Researcher: The surface this nanobody covers belongs to a DNA-binding transcriptional regulator from Bacillales, with an XRE-family helix-turn-helix domain. It takes in the target's first helix, the loop after it and a stretch nearer the C-terminus.

The target sequence is: MRHWLIIARTEGEVSFTQEEIATKVNVKRQYYGMIEKGTRTPSVSLAKRIANILNFNWVIFFDSKGNNMLLSEADLHRKSEYKSDIS

The starting nanobody is: QVQLQESGGGVVGPGGSLRLACAFSGRTDSILGNAWFRQTPGEERDFVAAIGAKSGKPSYGDFVEGRFTITRDNAKNTVNLQMNFLKPEDTADYYCAAIVKEPDGNLVAYWGQGTQVTVSS

Modelled complex:
Amino acid sequence: MRHWLIIARTEGEVSFTQEEIATKVNVKRQYYGMIEKGTRTPSVSLAKRIANILNFNWVIFFDSKGNNMLLSEADLHRKSEYKSDIS
Amino acid sequence: QVQLQESGGGVVGPGGSLRLACAFSGRTDSILGNAWFRQTPGEERDFVAAIGAKSGKPSYGDFVEGRFTITRDNAKNTVNLQMNFLKPEDTADYYCAAIVKEPDGNLVAYWGQGTQVTVSS
């Protein structure tokens, strides 16, 4: 379950249903639901489209820590190093 | 940064109730949602409940089966977990978390130190 994705969809400046996001990124609602459930991993292209609509950094889709929503203070230090590597 | 502190853990008999509280402080306006996880020794943390900061919409792990209720008090900067009909299987350390959107768009979780719940037969 990608709890962070569910929260990003419902608690951002604009709140969306699963159907609304699925339509905007051109997938079936059930497929988008599997992405939120964690049973499907989106392509990089799809991850970027979702993240753009929800206004977050798409890289979290491919970070093992982000998928579990279990980032610690130690993970914050690794996040800083990770961000430095990306930029 | 966000700081979290859990309280309300303890020892109860089967069928009993406990109310966990989590006080959060710091950049609380950046919190998108709050969650509770639990952990037994040697196991990964297990999802208990989450609540949206804006919507107040709760969600629960399958094992909860209607026994727990998560609530958020924006005025007091607390999130609570009411636990009813407790079973020995609910014995664990319970951790509070805040899901935060950083200014750069990254999503991160901040964790409390945990509070022990023990349900003894």
């Amino acid at each position: 379950m990608r709890h962070w994705l569910i929260i990003a969809r419902t608690e951002g400046e604009v709140s969306f249903t699963q159907e609304e996001i699925a339509t905007k990124v051109n997938v079936k609602r059930q497929y988008y639901g599997m992405i939120e459930k964690g049973t499907r991993t989106p392509s990089v292209s799809l991850a970027k489209r979702i993240a753009n609509i929800l206004n977050f950094n798409w890289v979290i889709f491919f970070d093992s820590k982000g998928n579990n929503m279990l980032l610690s203070e130690a993970d914050l230090h690794r996040k800083s190093e990770y961000k430095s590597d990306i930029s | 940064q966000v700081q979290l502190q859990e309280s309300g853990g303890g020892v109860v008999g089967p069928g009993g109730s406990l109310r966990l509280a989590c006080a959060f402080s710091g950049r609380t306006d950046s919190i998108l949602g709050n969650a509770w996880f639990r952990q037994t020794p040697g196991e990964e943390r297990d999802f208990v409940a989450a609540i949206g900061a804006k919507s107040g919409k709760p969600s629960y792990g399958d094992f909860v089966e209607g026994r727990f209720t998560i609530t958020r008090d924006n005025a007091k900067n607390t999130v609570n977990l009411q636990m009813n009909f407790l079973k020995p299987e609910d014995t664990a350390d319970y951790y509070c978390a805040a899901i935060v959107k950083e200014p750069d768009g990254n999503l991160v979780a901040y964790w409390g130190q945990g509070t022990q719940v023990t349900v003894s037969s």

Modeller: Every structure and binding outcome here is computed, with no measurement behind it. Numbering runs sequentially along each chain, without an antibody scheme. All mutations are in the binder, and each trial is compared with the reference, the best design so far.

Researcher: What comes of threonine in place of Ser55 in CDR2, with arginine in place of Leu107 in CDR3?

Modeller: Predicted affinity is far lower, and no reliable complex emerges. Ser55 hydrogen-bonds to the target's Glu11, while Leu107 lies against its Trp4 and Phe56. A charge probably suits that aromatic patch poorly, though this pair cannot separate the mutations.

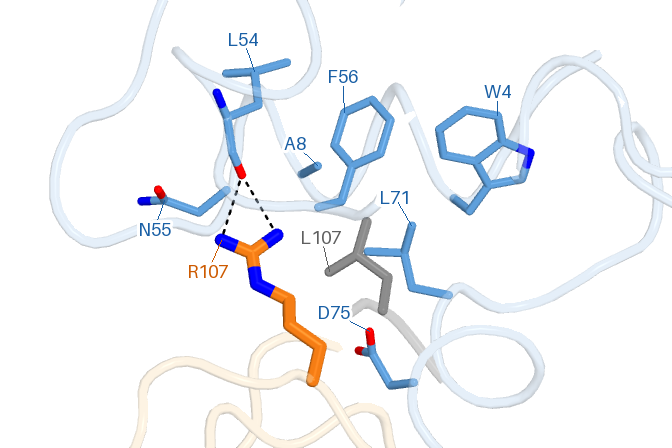
Arginine in place of Leu107 near the target's Trp4 and Phe56, with the old side chain gray, the new one orange and target residues blue. Dashes in these pictures mark polar contacts in a single prediction; the text counts only contacts that most of the models share.

Researcher: In CDR1, what about isoleucine in place of Leu32 and phenylalanine in place of Gly33?

Modeller: The pair comes out far behind in the prediction, with no dependable pose. Leu32 rests on the target's Ile7 and Glu11, and Gly33 just grazes Ile7. There may be no room for a ring, or the altered branching may fit badly.

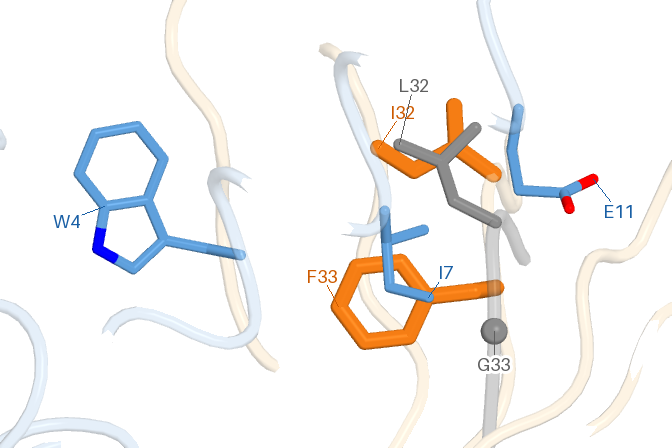
Isoleucine in place of Leu32 and phenylalanine in place of Gly33, with the target's Trp4, Ile7 and Glu11.

Researcher: And threonine in place of Ser55 alone?

Modeller: Predicted affinity is about unchanged, so the reference stays. Threonine keeps serine's hydrogen bonds to the target's Glu11 and adds some packing there as the pose shifts. That points to Arg107 as the trouble in the earlier pair.

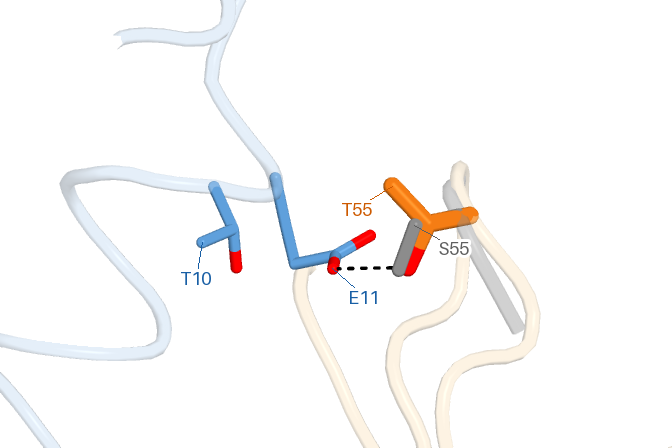
Threonine in place of Ser55, beside the target's Thr10 and Glu11.

Researcher: What does tryptophan in place of Ala109, in CDR3, do?

Modeller: Predicted affinity increases greatly, and this becomes the reference. Alanine hardly reaches the target's Met69 and Leu71, whereas tryptophan settles against its Trp4 in a shifted pose. Burying these broad rings together plausibly outweighs the losses, which include the binder's Leu32 leaving the target's Ile7.

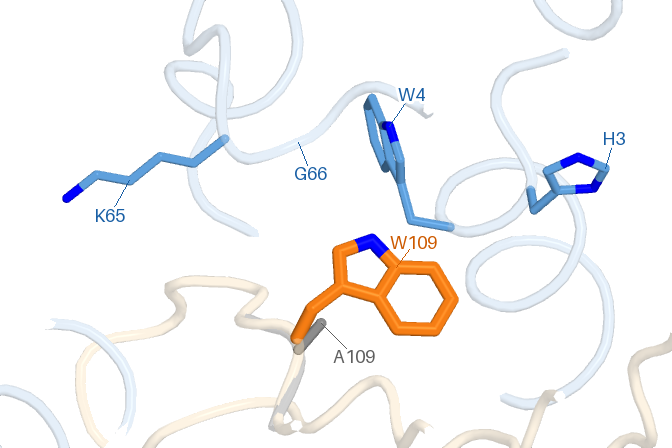
Tryptophan in place of Ala109 near the target's His3 and Trp4, with the old binder laid onto the new pose.

Researcher: How about arginine in place of Gly52, in CDR2?

Modeller: It falls far behind in the prediction. Glycine only brushes the target's Glu11. Arginine presses against Thr10 and Glu11 without forming a salt bridge, and the pose moves. Its bulk may disturb the loop's fit.

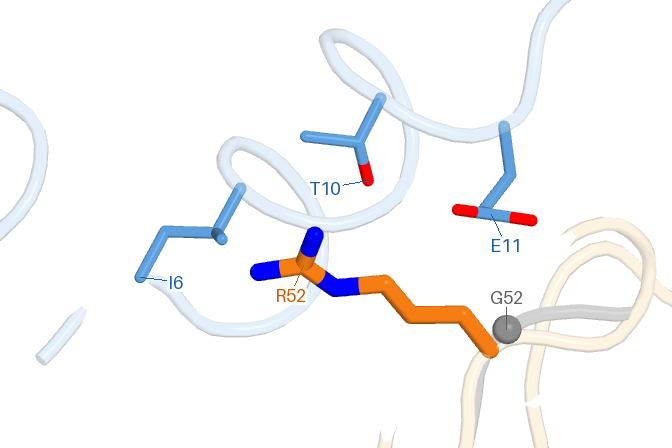
Arginine in place of Gly52, with the target's Ile6, Thr10 and Glu11.

Researcher: And glutamine in place of Ile99, in CDR3?

Modeller: Predicted affinity decreases sharply. Ile99 sits against the target's Trp4 and Ile7. Glutamine keeps those contacts and even hydrogen-bonds to the Trp4 backbone, but that probably fails to repay the cost of taking an amide out of water into greasy surroundings.

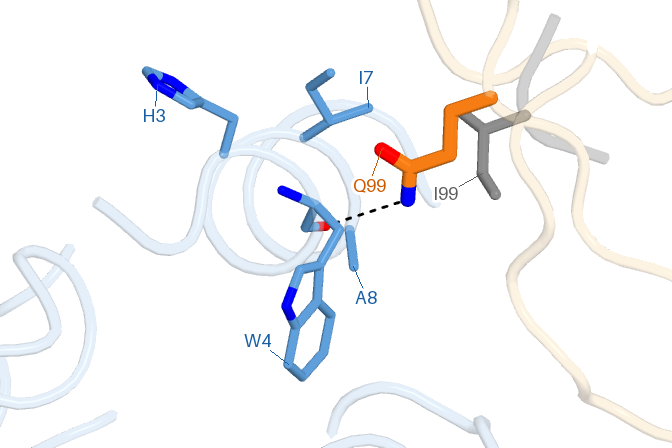
Glutamine in place of Ile99, among the target's His3, Trp4, Ile7 and Ala8.

Researcher: Also in CDR3, what of aspartate in place of Glu102 with methionine in place of Leu107?

Modeller: Predicted affinity is much lower. Neither acid at 102 has a lasting target contact. Leu107 touches the target's Trp4, Phe56 and Ile60 in this reference, and methionine loses Trp4. Leucine's branched shape may matter, although an indirect effect of Asp102 remains possible.

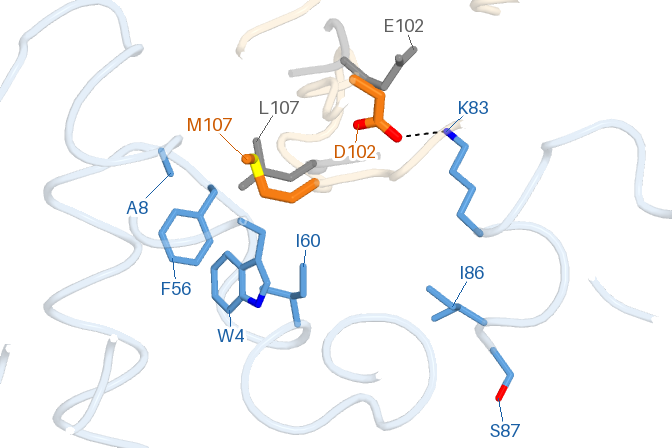
Methionine in place of Leu107 and aspartate in place of Glu102, with the target's Trp4, Phe56, Ile60 and Lys83.

Researcher: What about aspartate in place of Gly52, with tryptophan in place of Tyr110 in CDR3?

Modeller: That comes out far behind in the prediction, with no trustworthy pose. Gly52 skims the target's Glu11, and Tyr110 its Tyr82. Aspartate could repel Glu11, but arginine also fares poorly here, so limited space may explain both. The share of Trp110 is unknown.

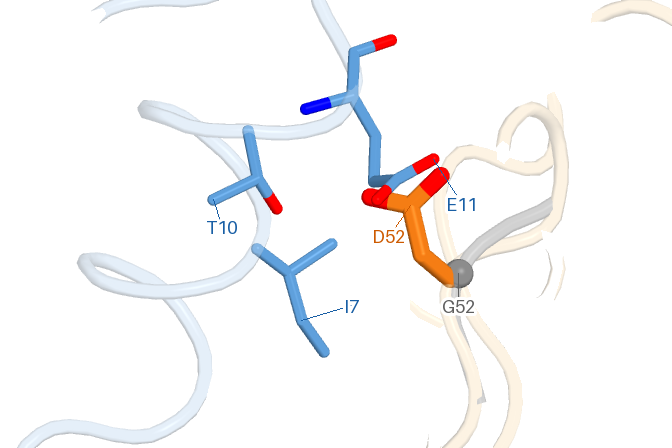
Aspartate in place of Gly52 near the target's Ile7, Thr10 and Glu11, with the variant laid onto the earlier design's pose.

Researcher: And phenylalanine in place of Leu32, with arginine in place of Leu107?

Modeller: Predicted affinity drops steeply, and the binder finds no convincing placement. Leu32 normally leans on the target's Glu11, and Leu107 on its hydrophobic patch. Arginine again looks ill suited to that patch, so little can be concluded about Phe32.

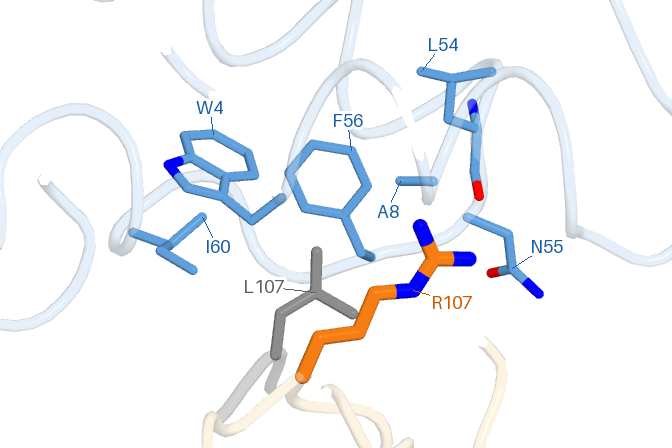
Arginine in place of Leu107 near the target's Trp4, Phe56 and Ile60, with the variant laid onto the earlier design's pose.

Researcher: How does threonine in place of Ser55 fare with leucine in place of Glu102?

Modeller: Predicted affinity is lower. Thr55 keeps the hydrogen bonds to the target's Glu11 and packs against it, while position 102 has no stable partner before or after. The contacts don't explain the decline, though threonine's earlier neutrality casts suspicion on Leu102.

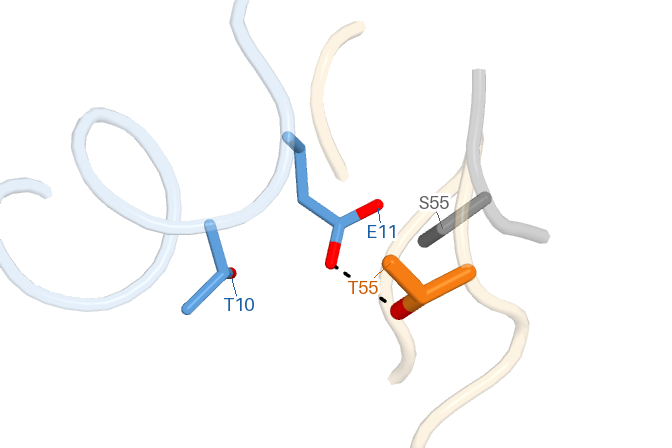
Threonine in place of Ser55, next to the target's Thr10 and Glu11.

Researcher: What about glutamate in place of Arg27, in CDR1, and lysine in place of Leu107?

Modeller: The variant lands far behind in the prediction, and its pose is uncertain. Arg27 has no consistent target contact to lose. The likelier cause is lysine, which brings a charge where leucine meets the target's Trp4, Phe56 and Ile60.

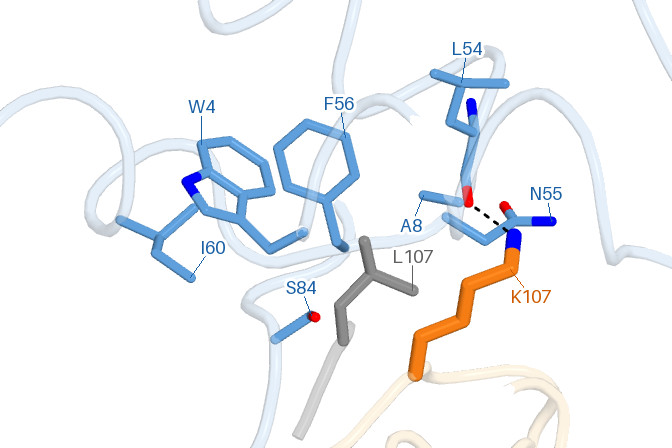
Lysine in place of Leu107, with the target's Trp4, Phe56 and Ile60.

Researcher: In CDR3, what happens with leucine in place of Asn106 and phenylalanine in place of Leu107?

Modeller: Predicted affinity decreases greatly. Position 106 trades the target's Asn57 for Ile60, and Phe107 keeps leucine's partners while adding Ala8. However, the binder shifts, and its Trp109 leaves the target's Trp4 for His3. The larger ring may displace that pairing, though Leu106 could also be responsible.

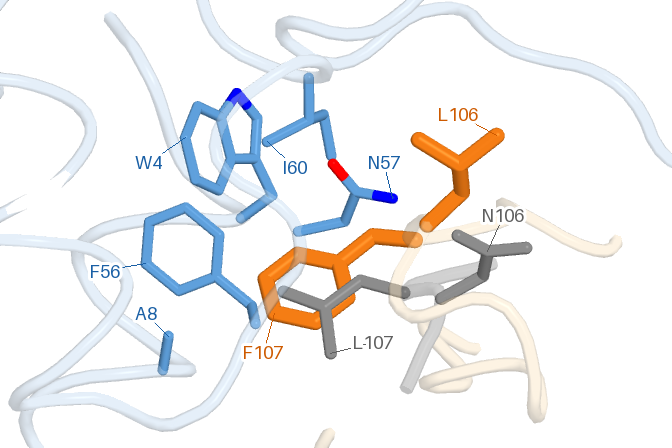
Phenylalanine in place of Leu107 and leucine in place of Asn106, with the target's Trp4, Ala8, Phe56, Asn57 and Ile60.

Researcher: And threonine in place of Ser55, with leucine in place of Gly105 in CDR3?

Modeller: This comes out ahead in the prediction, and both mutations join the reference. Leu105 retains glycine's backbone hydrogen bond with the target's Asn57 and adds a side chain against Phe56. Thr55 holds the target's Glu11 as in earlier trials. Covering more of Phe56 plausibly helps, but leucine is not tested alone.

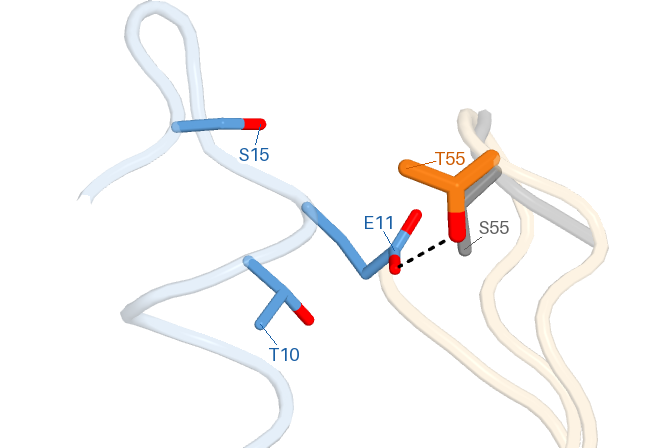
Threonine in place of Ser55, with the target's Thr10, Glu11 and Ser15.

Researcher: What of isoleucine in place of Leu105, with lysine in place of Leu107?

Modeller: Predicted affinity is far lower. Ile105 loses its hold on the target's Phe56 and Asn57, and Lys107 leaves the hydrophobic patch, only grazing the target's Leu76. CDR3 seems to come away from its site, perhaps because the charge resists burial.

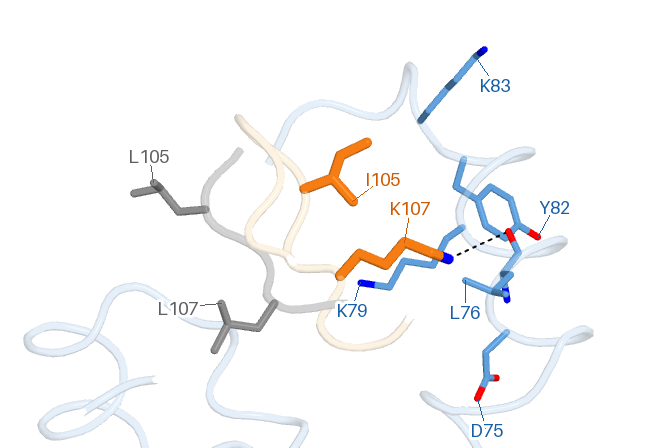
Lysine in place of Leu107 and isoleucine in place of Leu105 near the target's Leu76 and Lys79, with the old binder laid onto the new pose.

Researcher: Within CDR3, how about tyrosine in place of Lys101 and proline in place of Leu105?

Modeller: They come out far behind in the prediction. Lys101 forms a salt bridge with the target's Glu13 and hydrogen-bonds to its Asn55 backbone, whereas tyrosine scarcely touches Asn55. Proline, which has no backbone NH, rests on Asn55 and gives up both Phe56 and the bond with Asn57. Either loss could be costly.

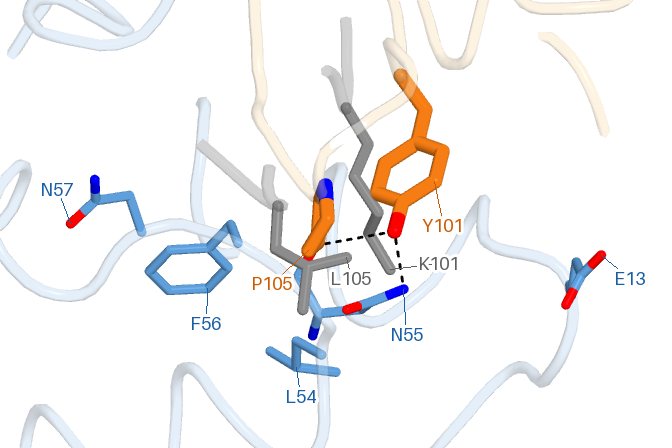
Tyrosine in place of Lys101 and proline in place of Leu105, with the target's Glu13, Asn55, Phe56 and Asn57.

Researcher: And leucine in place of Ile99, with phenylalanine in place of Leu105?

Modeller: Predicted affinity is higher, making this the reference. Leu99 keeps the target's Trp4 and Ile7. Phe105 preserves the contacts with the target's Phe56 and Asn57 and extends over Asn55, while the binder's framework Trp111 gains the target's Met69. Closer packing is a reasonable explanation, but neither mutation can take sole credit.

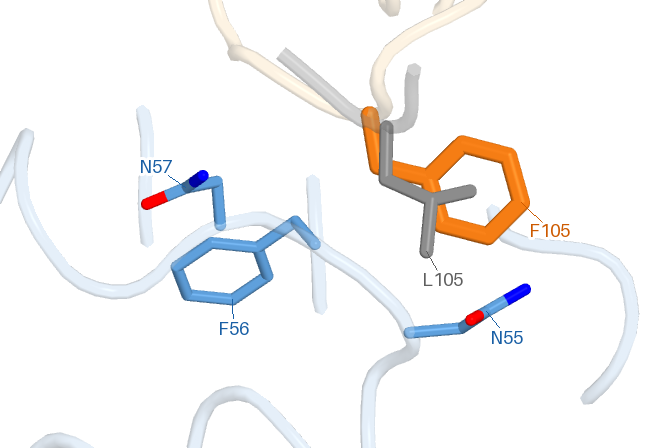
Phenylalanine in place of Leu105, beside the target's Asn55, Phe56 and Asn57.

Researcher: What about glycine in place of Ala53, in CDR2, and serine in place of Asn106?

Modeller: The prediction puts them about level with the reference, which stands. Ala53 hardly touches the target's Glu11, while glycine makes a backbone hydrogen bond to it. Ser106 loses asparagine's hydrogen bond and packing with the target's Asn57. The effects may cancel, or both may be small.

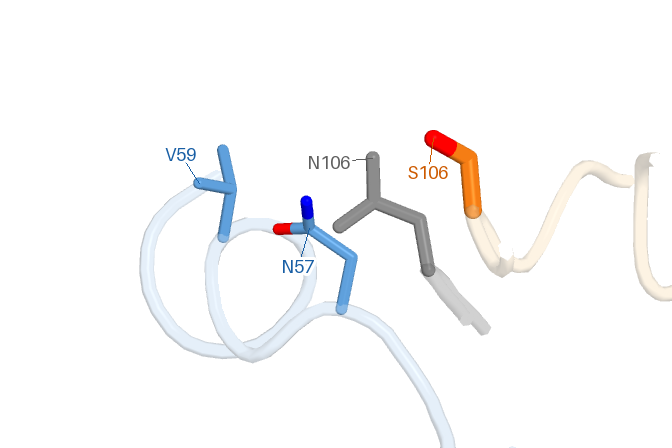
Serine in place of Asn106, near the target's Asn57 and Val59.

Researcher: In CDR3, what comes of serine in place of Asp104 and lysine in place of Phe105?

Modeller: Predicted affinity barely changes, so neither is kept. Position 104 only skims the target's Asn57 either way. Lysine keeps the backbone bond to Asn57, lies along the target's Asn55 and Phe56, and hydrogen-bonds to Asn55. A ring therefore seems optional at 105, where a long carbon chain can apparently do similar work.

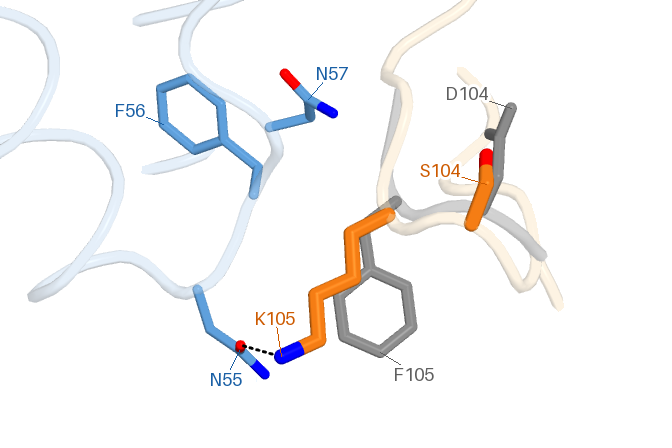
Lysine in place of Phe105 and serine in place of Asp104, with the target's Asn55, Phe56 and Asn57.

Researcher: And phenylalanine in place of Leu99?

Modeller: Predicted affinity decreases, and the reference is retained. The ring keeps the target's Trp4 and Ile7 and reaches Ile60, but the pose shifts. Together with the glutamine result, this suggests a site suited to a medium-sized hydrophobic side chain.

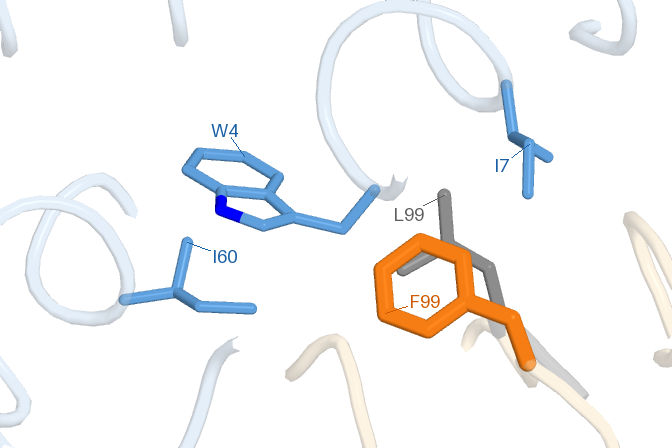
Phenylalanine in place of Leu99, with the target's Trp4, Ile7 and Ile60.

Researcher: Which design is best overall?

Modeller: The one carrying Thr55, Leu99, Phe105 and Trp109. Its predicted affinity is far higher than the start's, and its interface is modelled with confidence.

Its sequence is: QVQLQESGGGVVGPGGSLRLACAFSGRTDSILGNAWFRQTPGEERDFVAAIGAKTGKPSYGDFVEGRFTITRDNAKNTVNLQMNFLKPEDTADYYCAALVKEPDFNLVWYWGQGTQVTVSS

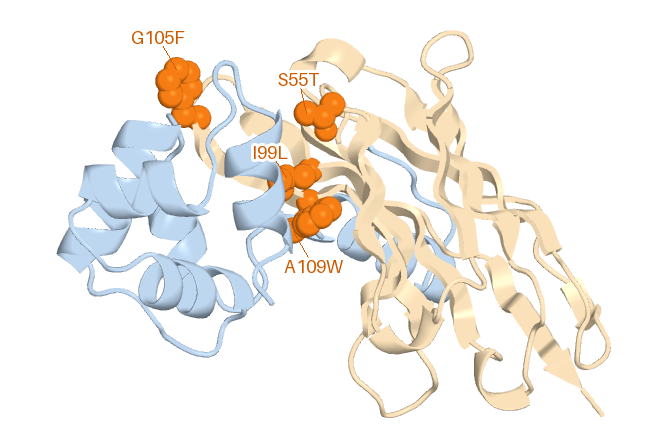
The whole final complex, with the target pale blue, the binder pale orange and side chains that differ from the start as orange spheres.

Researcher: So what does this target want from a binder?

Modeller: The predictions favor well-fitted hydrophobic cover for the target's Trp4, Ile7, Phe56 and Ile60. On the binder, that means tryptophan at 109, leucine or isoleucine at 99, and leucine at 107, although 107 is only ever changed alongside another position. At 105 they favor a side chain that reaches the target's Phe56 while the backbone still bonds with Asn57.

Around this core, they favor serine or threonine at 55 for the target's Glu11, and keeping Lys54 against the target's Glu11 to Ser15 stretch and Lys101 at its Asn55 backbone. The binder's framework Phe47 rests on the target's His3, and Arg45 and Trp111 on its Met69.

They disfavor charge at 107, an amide or a ring at 99, enlarging Gly52, and probably proline at 105. Extra contacts seem to help only when their shape and polarity suit the surface they cover.